Mutations at the interface of a nanobody with a YcgL domain

The nanobody studied here covers two helices and the neighbouring loops of the YcgL domain-containing protein D6717_12510 from Gammaproteobacteria, a surface that mixes charged side chains with nonpolar patches. All structures and outcomes described here are model predictions, not experimental measurements.

Target sequence: MQCYVYRSSRKADTYVYLPRKDDFSDIPEELMRILGRLEFALEFELTPERRLAQEDPQQVLRSLEERGFHLQMPPQNEAPL

Starting nanobody: QVQLQESGGGLVQAGGSLRLSCAASGSIDGVLIYDWDRQAPGKQRELVATIIGPILTDYADSVKGRFTISRDNAKNTVYLQMNSLKPEDTAVYYCNARRILRGKRSINYWGQGTQVTVSS

Numbering runs sequentially along each chain and follows no antibody scheme. All mutations are in the binder, and each trial is compared with the parent sequence, the best design up to that point.

1. G30M adds a side chain in CDR1, where glycine offers only a backbone hydrogen bond to target R67. The mutant is predicted to bind better and becomes the parent sequence. Methionine keeps that bond and lies against target R62 and E66, probably covering the nonpolar stems of their side chains. Binder D29 also gains a salt bridge with target R62, and binder I100 reaches target F69.

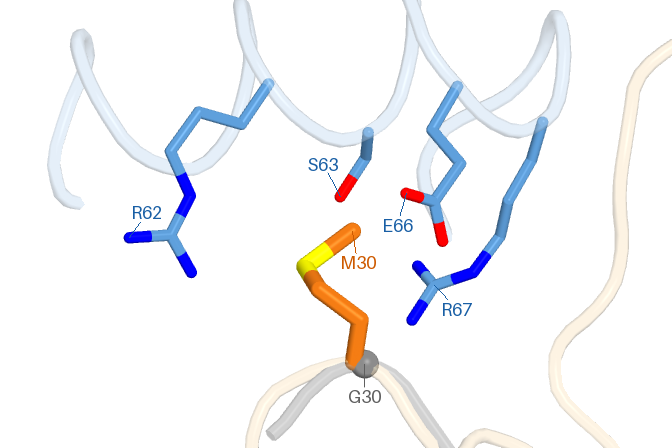
G30M beside target R62, S63, E66 and R67, with the old side chain in gray, the new one in orange and target residues in blue. Here and below, any dashes link polar atoms that lie close in one sampled model; the description keeps to bonds found in a majority of the models.

2. D58G removes a CDR2 salt bridge with target R33 and a contact with I34, while L101G removes a CDR3 side chain resting on target E66. The design ranks far lower. No reliable binding position emerges, so the separate costs of the glycines are unknown.

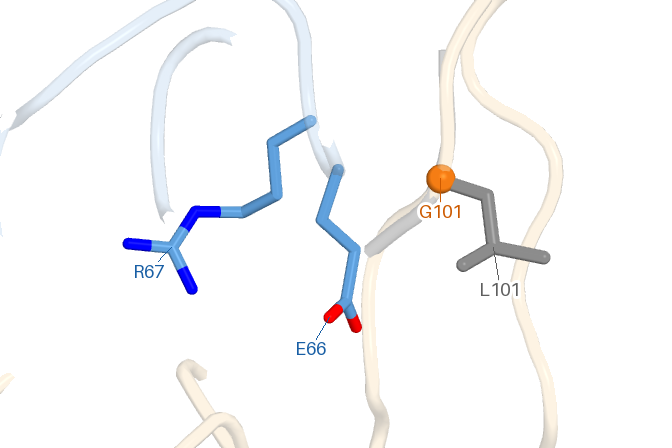
L101G with target E66 and R67.

3. K104G deletes a CDR3 lysine side chain that lies along target S25, D26 and I27. The ranking is essentially unchanged, and the parent sequence stays. Glycine only grazes target D26, which suggests that the lysine's contacts contribute little.

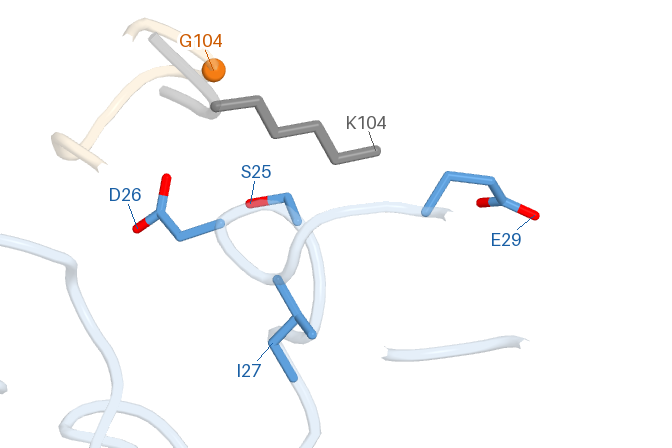
K104G with target S25, D26, I27 and E29.

4. I52H and R102H introduce histidines in CDR2 and CDR3. I52 contacts target E30 and L31, while R102 hydrogen-bonds to the backbone of target L64, E65 and E66 and leans on E65 and R67. Predicted binding is much worse. The histidines keep nearly all these partners, and H102 adds a hydrogen bond to target D26, so the contacts do not explain the loss.

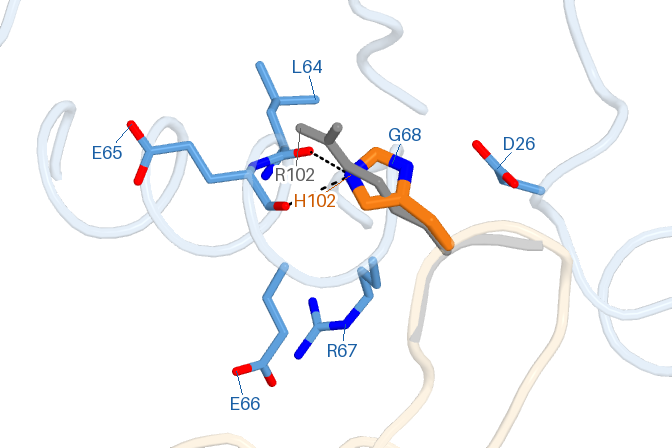
R102H with target D26 and L64 through G68.

5. L56M alters a leucine set among target K11, I34, L71 and M73, and I100E an isoleucine against target P28, R67 and F69. Together they are predicted to destabilize the complex strongly. M56 trades target K11 and L71 for L31 and L35, and E100 loses F69. A carboxylate may suit that partly nonpolar site poorly, although the methionine could share the blame.

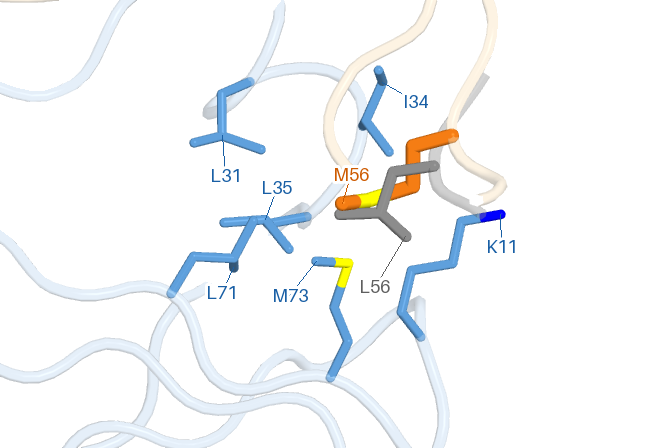
L56M with target K11, L31, I34, L35, L71 and M73.

6. In CDR1, D29Y replaces the salt-bridge partner of target R62, and L32V shortens a side chain that meets target R67 and F69. This pair ranks far below the parent sequence. Y29 merely brushes target Q59, V32 no longer reaches F69, and binder M30 loses its backbone bond to R67. The loop probably sits less securely without the charge pair and the longer leucine.

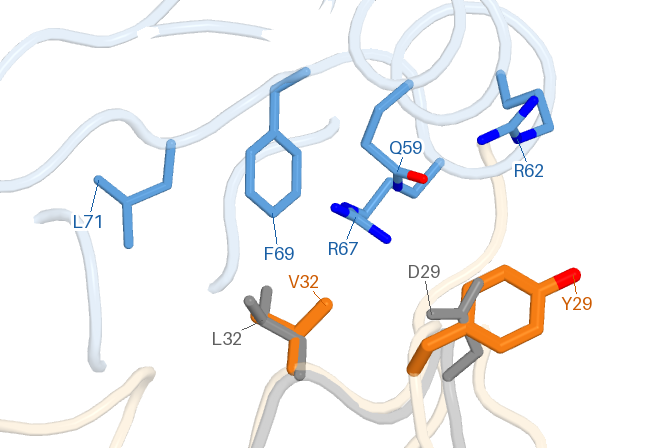
L32V and D29Y with target Q59, R62, R67, F69 and L71.

7. I100Q puts an amide where isoleucine touches target P28, R67 and F69, and K104G again removes the lysine along target S25 to I27. The design is predicted to bind worse. Glutamine, like glutamate, misses target F69, and G104 hardly meets the target. Since K104G alone was neutral, the likely cause is the loss of nonpolar packing at position 100.

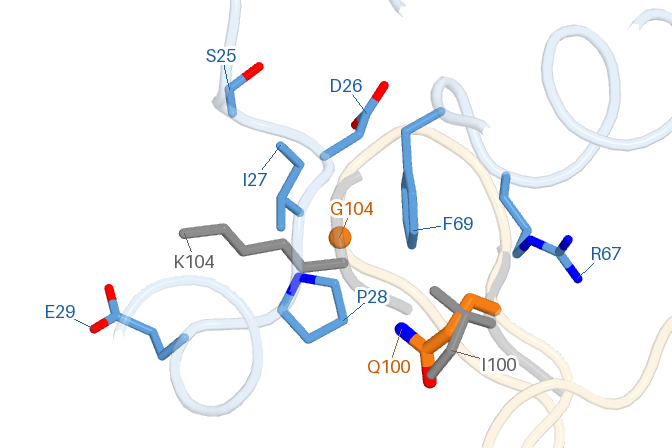
I100Q and K104G with target S25 through E29, R67 and F69.

8. R102Y replaces the arginine bonded to the backbone of target L64 to E66, and K104R the lysine beside target S25 to I27. The combination ranks lower. R104 gains hydrogen bonds to the backbone of target S25 and I27 and a salt bridge with target E29, but Y102 loses the bonds to L64 and E65. The gains apparently do not make up for replacing R102.

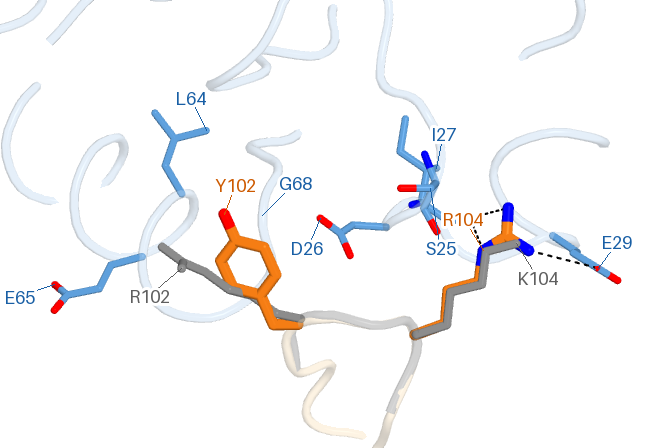
R102Y and K104R with target S25, D26, I27, E29, L64, E65 and G68.

9. T57S trims a methyl group from a CDR2 residue in marginal contact with target I34. Predicted binding stays about the same, and the mutation is not kept. Serine is equally peripheral, which probably explains the tolerance, although binder P54 and D58 lose contact with target Q76 and I34, respectively.

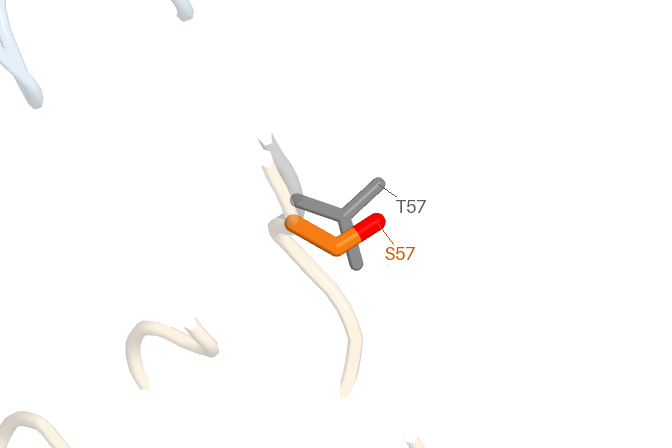
T57S, with no target residue close enough to be drawn.

10. R99W replaces the CDR3 arginine paired with target E66, and K104G removes the side chain along target S25 to I27. A large destabilization of the complex is predicted. Both new residues scarcely touch the target, and binder I100 loses target F69. Given trial 3, R99W is the probable cause, as tryptophan cannot form the salt bridge.

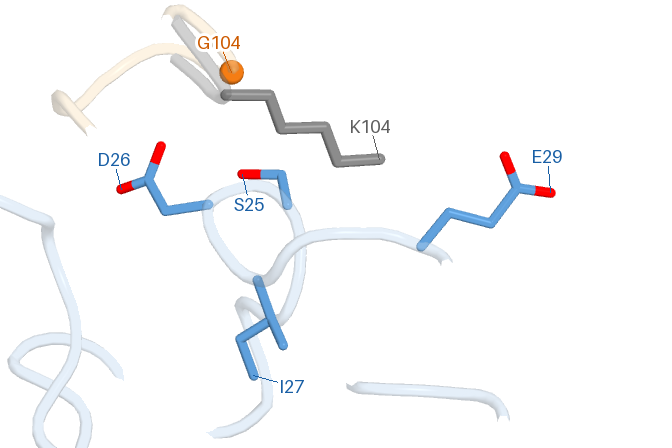
K104G with target S25, D26, I27 and E29.

11. D58Y replaces the acid paired with target R33, and R102N shortens the residue bonded to the backbone of target L64 to E66. The result ranks much lower. The binder's placement becomes uncertain, so new contacts cannot be assigned, and either mutation could be responsible.

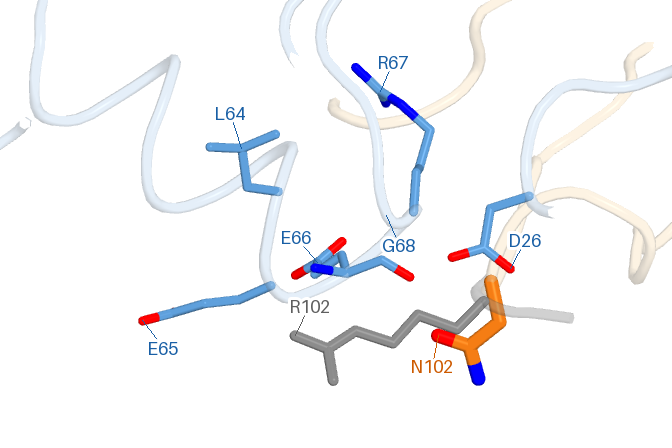
R102N with target D26 and L64 through G68.

12. L101W enlarges the residue on target E66, while R102K exchanges the arginine at target L64 to R67 for another base. The mutant is predicted to bind far worse. W101 still rests on E66, but K102 loses the bond to target L64, and binder I100 loses target F69. Positive charge alone may be insufficient at position 102, or the tryptophan may disturb the loop.

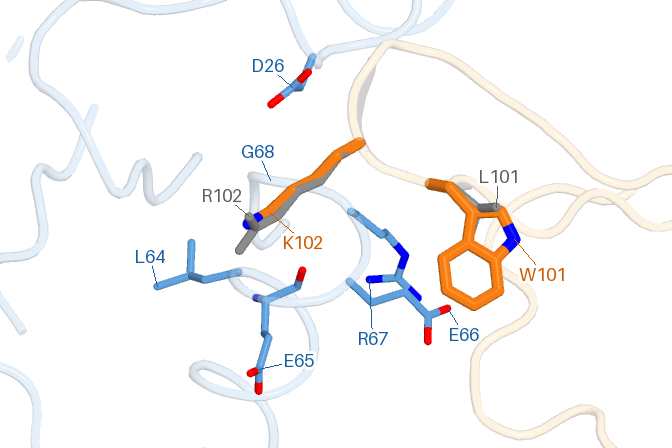
R102K and L101W with target D26 and L64 through G68.

13. D58L puts a nonpolar residue in place of the aspartate on target R33 and I34, and R102N again replaces the arginine at target L64 to R67. The design falls far in the ranking, with no trustworthy placement. Every D58 mutant so far shares this result, which hints that its salt bridge anchors the binder, though each carries a second mutation.

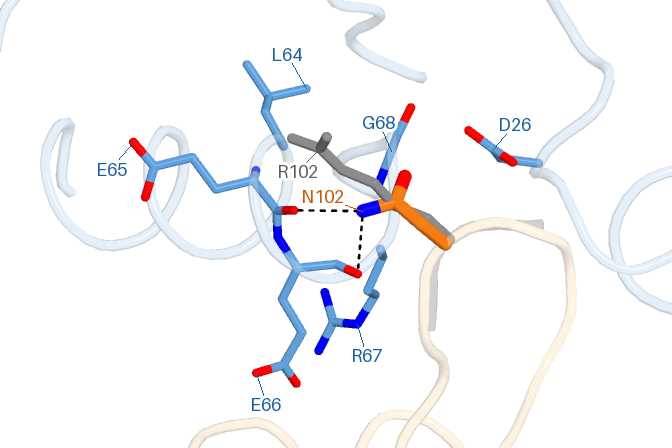
R102N beside target D26, L64, E65, E66, R67 and G68.

14. D29E lengthens the acid paired with target R62, and I33M changes a CDR1 residue that only skims target P28 and E30. The pair is predicted to stabilize the complex and is carried forward. Binder E29 preserves the salt bridge, and M33 settles against target P28. Longer reach plausibly helps, but the two effects cannot be separated.

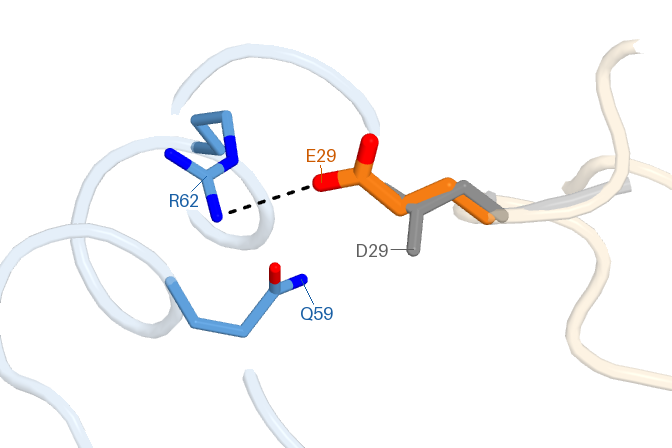
D29E with target Q59 and R62.

15. M33F replaces the methionine on target P28, and P54Y the CDR2 proline against target M73 and Q76. The design ranks higher and becomes the parent sequence. F33 covers target P28 and E30, while Y54 keeps the proline's partners and adds hydrogen bonds to the backbone of target P74 and Q76. Either aromatic ring may contribute by filling space at the interface.

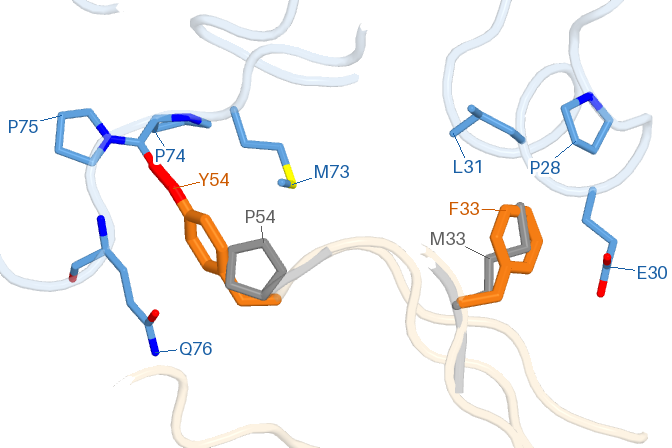
P54Y and M33F with target P28, E30, L31 and M73 through Q76.

16. L56G removes the side chain among target K11, I34 and L71, and R98T replaces the CDR3 arginine paired with target E30. Binding is predicted to be much worse. G56 only grazes I34, T98 has no persistent partner, and binder D58 loses its salt bridge with target R33. Small packing gains elsewhere apparently cannot offset an emptied nonpolar site and the broken charge pairs.

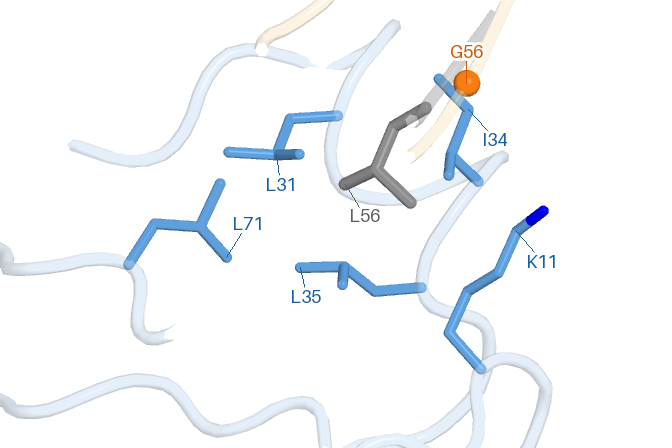
L56G with target K11, L31, I34, L35 and L71.

17. R98L neutralizes the partner of target E30, and L101Q makes the residue on target E66 polar. These mutations rank far lower. L98 makes no lasting contact, and Q101 only brushes target E66 and R67. As in trial 16, the missing salt bridge is a plausible cause, here alongside reduced packing.

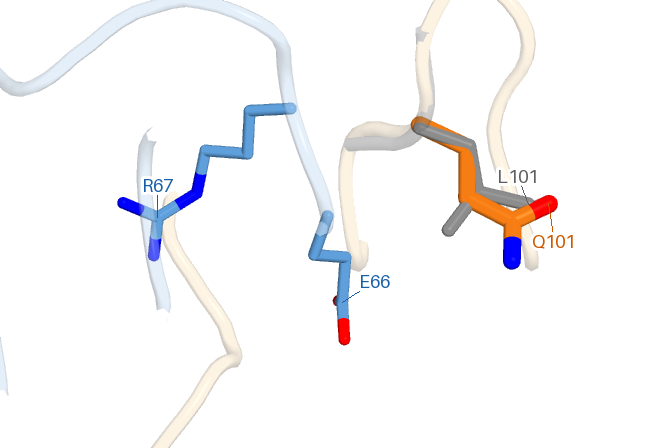
L101Q with target E66 and R67.

18. K104R is tested alone, replacing a lysine that now lies along target D26 to P28 and pairs with target E29. The ranking hardly moves, and the lysine stays. Arginine keeps the salt bridge and adds hydrogen bonds to the backbone of target S25 and I27, perhaps too exposed to matter. This also points to R102Y as the liability in trial 8.

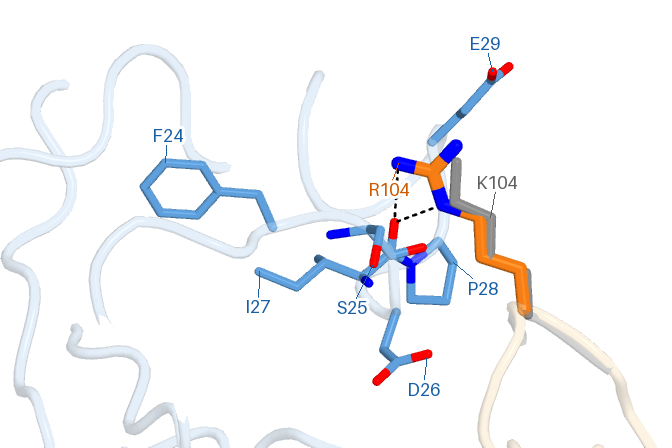
K104R with target F24 through E29.

The best design comes from trial 15 and differs from the start by D29E, G30M, I33F and P54Y. It ranks far higher than the starting nanobody, and its interface is predicted with confidence.

Final nanobody: QVQLQESGGGLVQAGGSLRLSCAASGSIEMVLFYDWDRQAPGKQRELVATIIGYILTDYADSVKGRFTISRDNAKNTVYLQMNSLKPEDTAVYYCNARRILRGKRSINYWGQGTQVTVSS

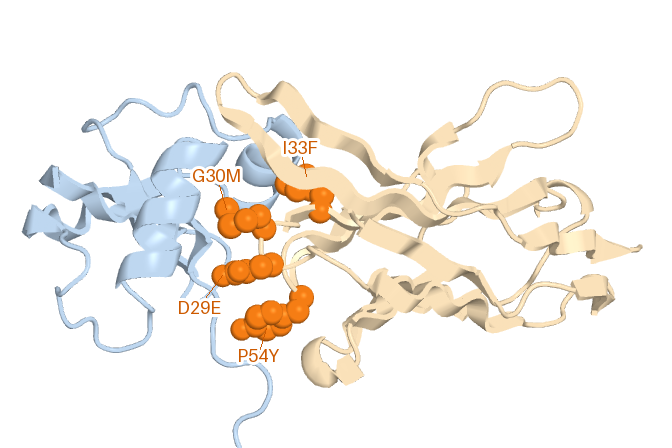
The final complex, with the target in pale blue, the binder in pale orange and side chains that differ from the start as orange spheres.

The predictions favor complementary charges across this surface: binder R98 and R99 facing target E30 and E66, and acids at binder positions 29 and 58 facing target R62 and R33. Arginine is preferred at position 102, against the backbone at the end of a target helix. They also favor nonpolar packing, with binder M30 over target R62 and E66, L32 and I100 on target F69, L56 by target I34 and L71, and L101 on target E66. Aromatic residues suit binder position 33, on target P28, and position 54, along target M73 to Q76.

Binder positions 57 and 104 tolerate the substitutions tried. The changes to avoid are neutralizing the four charge-paired residues, replacing R102, and making the nonpolar contacts smaller or more polar. Because most mutations came in pairs, these preferences are firmer as a pattern than at any single position.